A long helical surface poses an awkward chemical problem for a binder. It offers little in the way of pockets, and here its greasy side chains lie among arginines and acids, so a partner has to negotiate shape and charge together. The target is a DUF4398 domain-containing protein from Marinobacter, and the starting design is an 87-residue minibinder.

Target sequence: MFSRVLPILVTGAFLTGCATNPGPKPDDQLASAQSALQSAANAGGEDTEPSMVAAAREKVATAESLITEERYGEARRLLEQAEVDARLAEARAETQKVRDELGDVRASIDSLRRNLENQN

Starting binder: SLLSALRSLLASVRRARRRGSPGSVRELIKEVIKALLGVEQGPDEDGNEEKIDALDEITDVLIEILEDDPAAEEREAEERREAAAAR

Every structure and outcome here is a computer prediction, untested by experiment.

The binder's second helix lies along the target from E94 to L112, and its third runs from target L116 back to V84. Each trial makes one change to the running best, and only improvements carry forward.

## Trial 1: R26N

Q: What does R26N do in the binder's second helix?

A: It is predicted to bind worse. R26 forms a salt bridge with target E94, and the variant has no reliable pose. Asparagine, short and neutral, probably cannot replace that pairing.

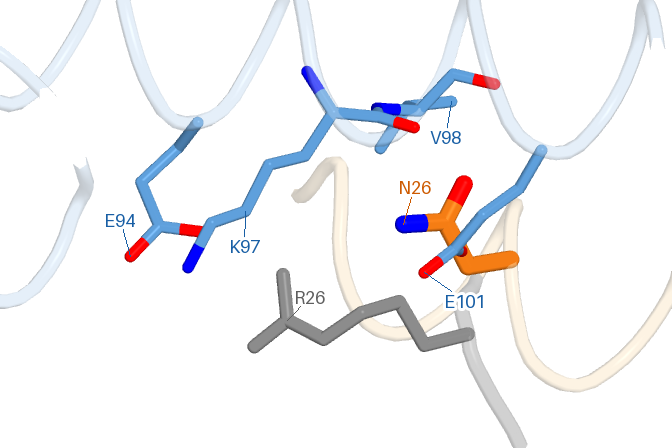
R26N laid onto the earlier pose near target E94 and V98, with the old side chain gray, the new one orange and target residues blue. Here and below, any dashes link polar atoms that lie close in one sampled model; the description keeps to bonds found in a majority of the models.

## Trial 2: I29L

Q: How does I29L, a turn further along, fare?

A: Predicted affinity increases, and this becomes the running best. Isoleucine packs against target E101 and L102; leucine keeps both and adds V98. Binder L66 also reaches target V98, although binder V25, L55 and I58 lose contacts. Branching further from the backbone may suit this greasy patch.

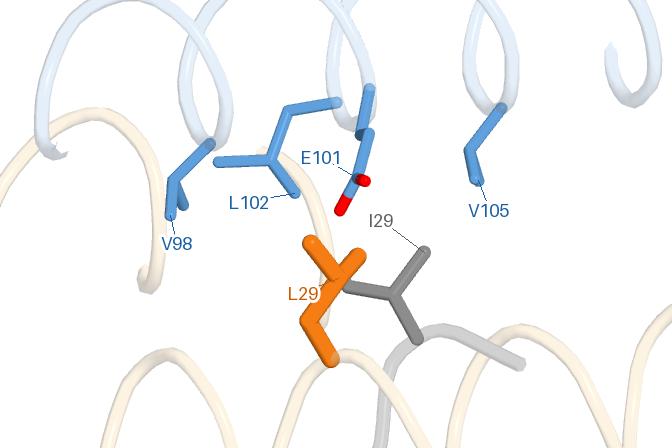
I29L with target V98, E101, L102 and V105.

## Trial 3: D60E

Q: What follows from lengthening a third-helix acid with D60E?

A: The change is predicted to weaken binding. D60 pairs with target R106, whereas glutamate finds no lasting partner. Packing shifts elsewhere, and binder R17 approaches the like-charged target R99. Reach seems to matter as well as charge.

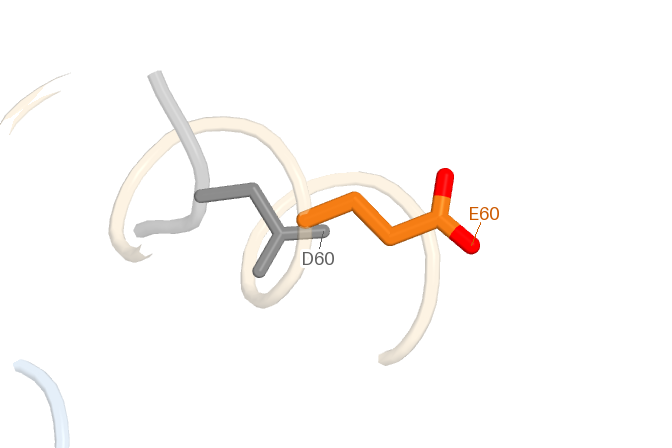
D60E, with the old binder laid onto the new pose and no target residue close enough to draw.

## Trial 4: E73S

Q: How does E73S affect the third helix's grip?

A: It is inferior by the score. Both side chains only graze target A91, so local contacts explain little. Elsewhere, binder L62 leaves target L102, while binder L55 gains target R113.

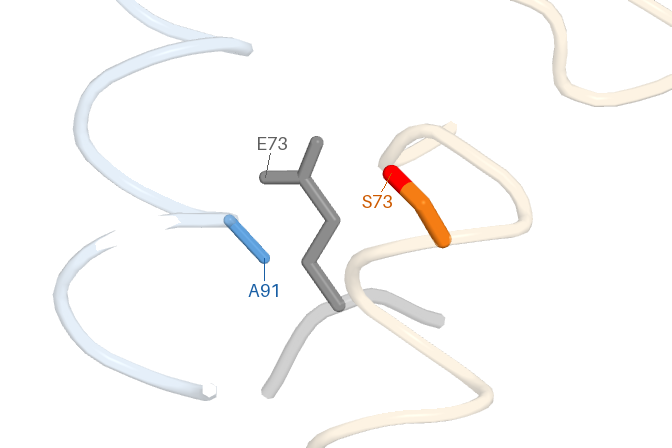
E73S near target A91, with the old binder laid onto the new pose.

## Trial 5: L36M

Q: What happens with L36M in the second helix?

A: Predicted binding is about the same, so leucine stays. L36 rests on target S108, and methionine touches V105 as well. Either nonpolar side chain appears to serve.

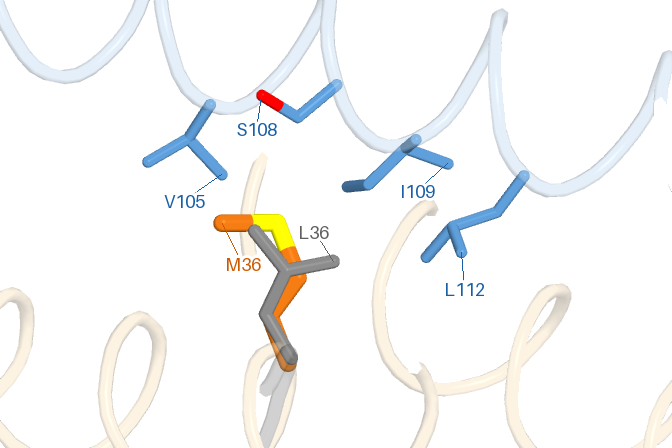
L36M with target V105, S108, I109 and L112.

## Trial 6: D53E

Q: What does D53E do early in the third helix?

A: The score hardly moves, and the change is dropped. Aspartate's salt bridge with target R113 gives way to a glancing contact. Binder D56, which pairs with the same arginine in the starting design, may cushion the loss.

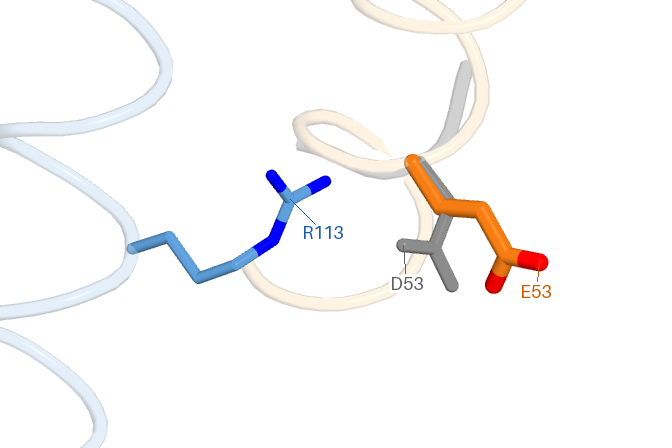
D53E beside target R113.

## Trial 7: I33V

Q: What comes of trimming the second helix with I33V?

A: Predicted affinity decreases. Both residues pack against target V105, and binder P70 gains a contact with target T95. Valine is one carbon smaller, so it may fill the space less snugly.

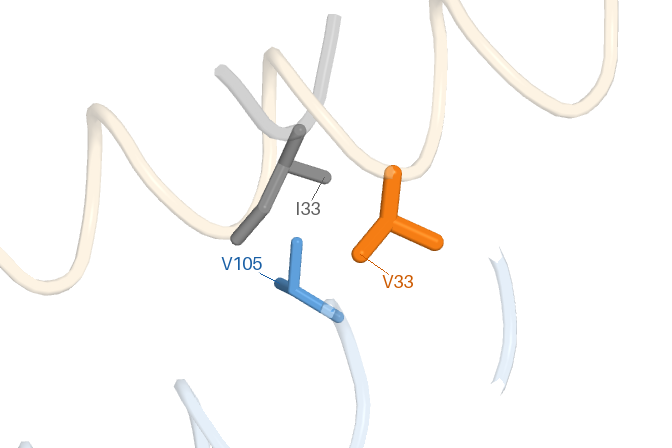
I33V beside target V105.

## Trial 8: R81K

Q: How does R81K, late in the third helix, compare?

A: It is predicted to bind far worse. R81 lies against target V84 and forms a salt bridge with D85; with lysine, the complex cannot be placed with confidence. Since the charge is retained, arginine's reach and broad hydrogen-bonding head are the likely difference.

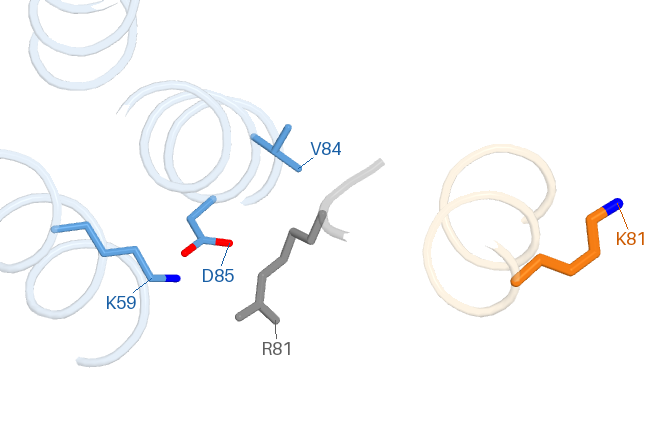
R81K laid onto the earlier pose, with target K59, V84 and D85.

## Trial 9: L55I

Q: What is the effect of the isomer swap L55I?

A: Predicted affinity decreases sharply. L55 packs against target I109, and the variant yields no dependable pose. Isoleucine branches next to the backbone, which may disturb both the binder helix and its fit.

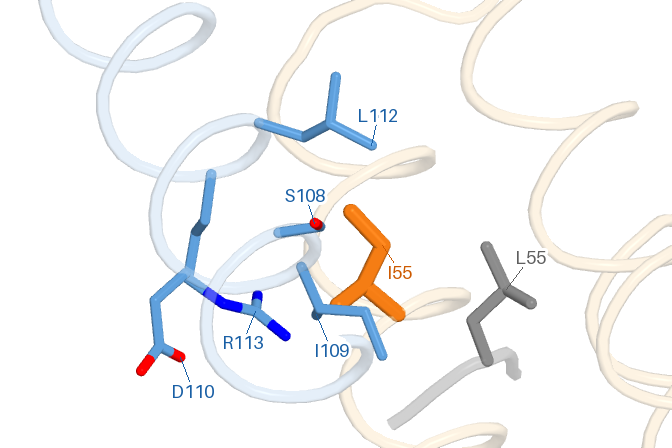
L55I laid onto the earlier pose, with target I109, L112 and R113.

## Trial 10: E73Q

Q: What does the amide in E73Q do?

A: It is far inferior by the score. E73 only brushes target A91, yet glutamine leaves the pose uncertain. Both replacements here remove a negative charge, which may matter near target R92, but the contacts do not explain why glutamine costs more than serine.

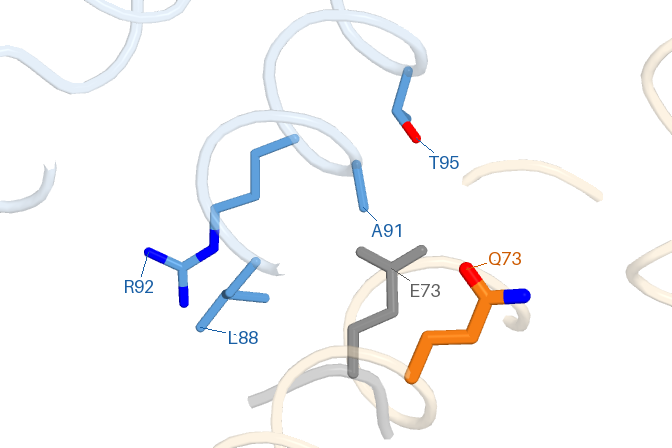
E73Q laid onto the earlier pose, with target L88, A91, R92 and T95.

## Trial 11: E74N

Q: And next door, what about E74N?

A: This is predicted to weaken binding. E74 packs against target R92 and forms a salt bridge with it. Asparagine instead touches target A91 and hydrogen-bonds to T95, while binder L62 loses target L102. The neutral bond seems a poor trade for the charge pair.

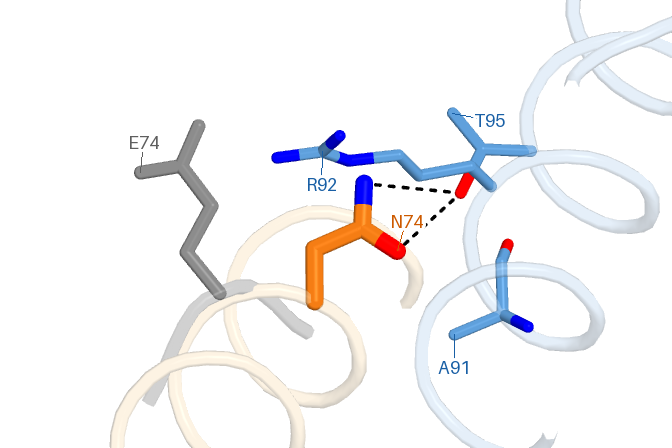
E74N with target A91, R92 and T95, the old binder laid onto the new pose.

## Trial 12: P70A

Q: How does P70A, within the third helix, turn out?

A: It is predicted to bind far better and becomes the running best. Proline has no stable target contact, and alanine only skims target T95. However, binder E67 gains a salt bridge with target R99, while binder E74 loses its packing against target R92. Proline cannot donate a backbone hydrogen bond, so removing it plausibly lets the helix settle into a better position.

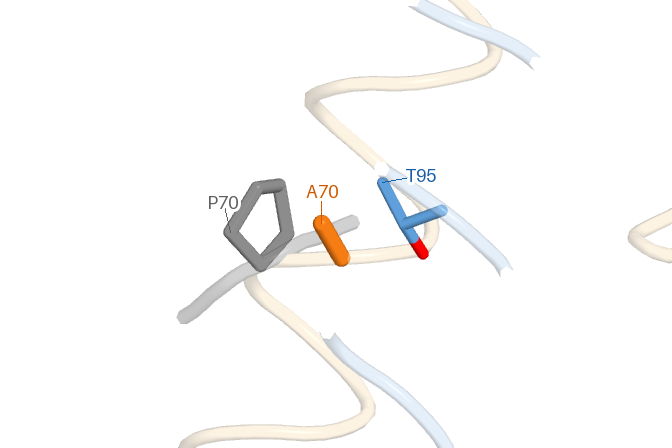
P70A near target T95, with the old binder laid onto the new pose.

## Trial 13: L36R

Q: What does a positive charge do in L36R?

A: The change is predicted to weaken binding greatly. L36 now packs against target V105 and S108, and arginine gives no trustworthy pose. Given that methionine is tolerated, burying a charge on this largely nonpolar patch is the likely problem.

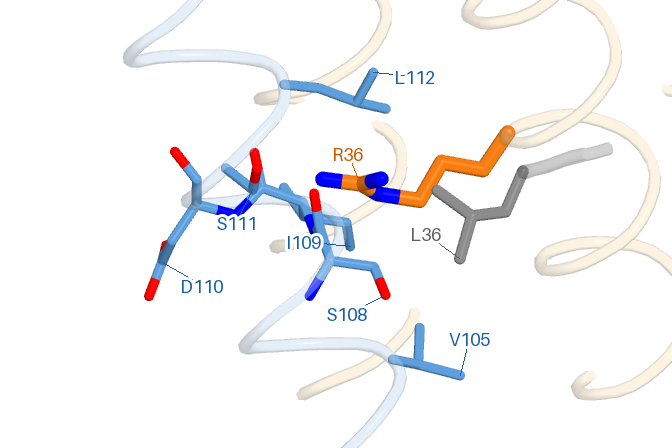
L36R laid onto the earlier pose, with target V105, S108, I109 and L112.

## Trial 14: A84L

Q: What happens with A84L, near the binder's C-terminus?

A: It is superior by the score and is carried forward. Alanine makes only faint contact with target R77 and E80. Leucine packs against E80, probably along the carbon stem of its side chain, although binder R81 loses its packing on target V84.

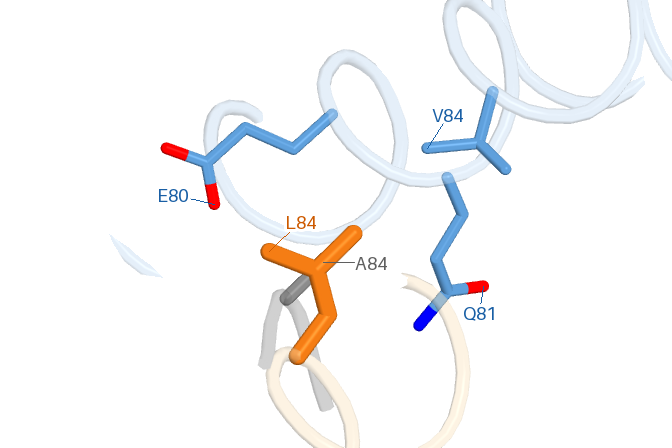
A84L with target E80, Q81 and V84.

## Trial 15: L62K

Q: How does L62K fare midway along the third helix?

A: Predicted affinity decreases steeply. L62 sits against target L102, and no convincing pose emerges with lysine. Its charged tip is presumably costly to bury beside a leucine.

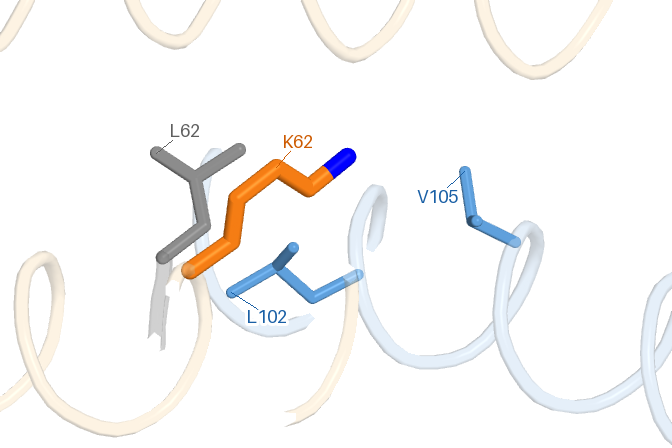
L62K with target L102 and V105.

## Trial 16: E49Q

Q: What does E49Q do near the start of the third helix?

A: Predicted binding is essentially unchanged, and E49 remains. Glutamate packs against target L116, while glutamine lightly touches L116 and R113. The charge seems dispensable at this edge.

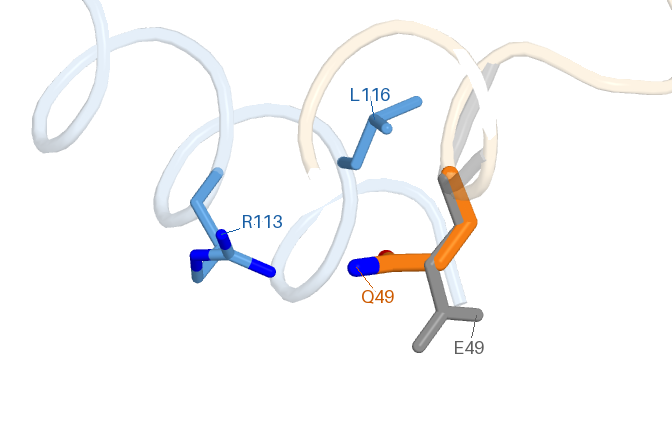
E49Q with target R113 and L116.

## Trial 17: L66Q

Q: What follows from the polar substitution L66Q?

A: It is predicted to bind much worse. L66 nestles among target T95, V98 and R99, and the variant has no well-defined pose. Glutamine is similar in size, but its amide probably lacks hydrogen-bond partners there.

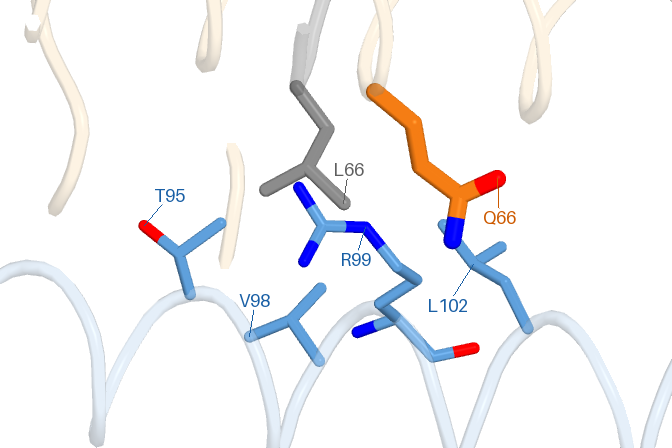
L66Q laid onto the earlier pose, with target T95, V98, R99 and L102.

## Trial 18: I63A

Q: What comes of shrinking a side chain with I63A?

A: The two designs are about level by the score, so isoleucine stays. I63 packs against target L102, whereas alanine just grazes L102 and R106. Binder L62 also loses target L102, but binder I33 and L36 gain target V105 and I109 respectively, which may compensate.

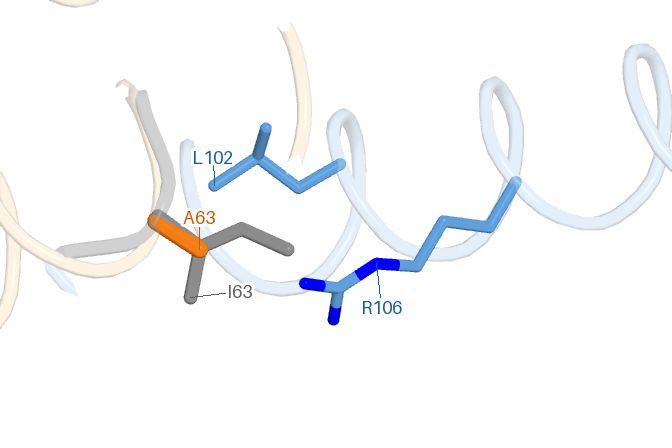
I63A with target L102 and R106.

## Trial 19: I52L

Q: How does the isomer swap I52L compare?

A: Predicted affinity holds steady, and the change is not kept. Isoleucine packs against target L112, R113 and L116. Leucine trades L116 for I109, while binder N48 takes up target L116 and binder L36 gains target I109. This spot appears to accept either shape.

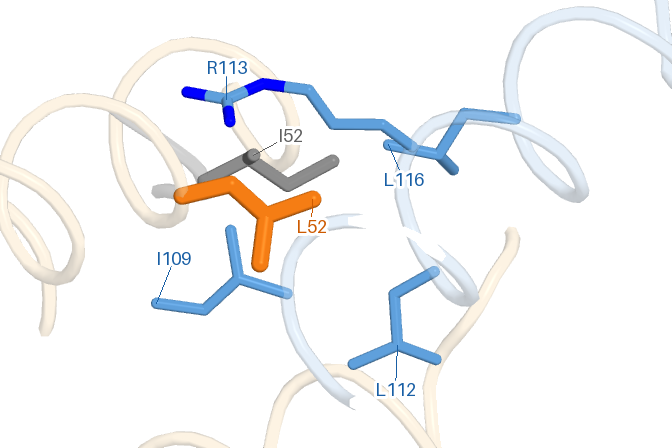
I52L with target I109, L112, R113 and L116.

## What this target wants

The best design carries I29L/P70A/A84L. It is predicted to bind far better than the start, with a confidently modelled interface.

Final binder: SLLSALRSLLASVRRARRRGSPGSVRELLKEVIKALLGVEQGPDEDGNEEKIDALDEITDVLIEILEDDAAAEEREAEERREALAAR

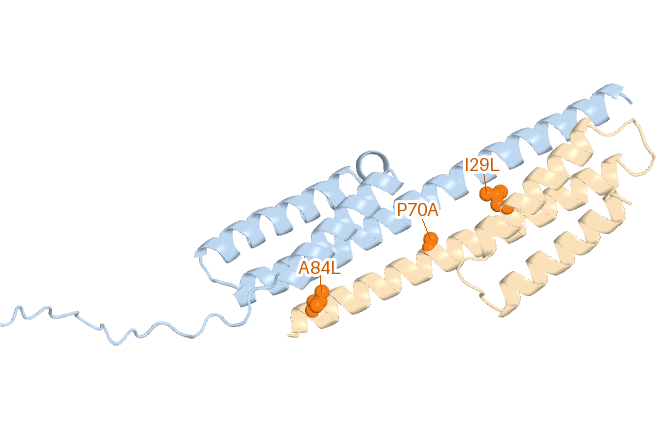
The whole final complex, with the target pale blue, the binder pale orange and the changed side chains as orange spheres.

The predictions favor nonpolar side chains along the target's stripe of V98, L102, V105 and I109. On the binder, that means leucine at 29, 55, 62 and 66, isoleucine over valine at 33, and leucine or methionine at 36. Leucine at 84 adds packing at the far end.

Around that stripe, they favor specific charge pairs: binder D60 with target R106, binder E74 with target R92, and binder R81 with target D85. Binder E67 also pairs with target R99, though it is never tested alone. Binder R26 and E73 are worth keeping, even though R26 ends up against target V98 and E73 makes little contact. Binder positions 49, 52, 53 and 63 tolerate the changes tried.

The predictions argue against proline at binder position 70, and against charged or polar groups on the greasy stripe. They also caution against assuming that a similar side chain will do: L55I and R81K look mild, yet both are predicted to weaken binding severely.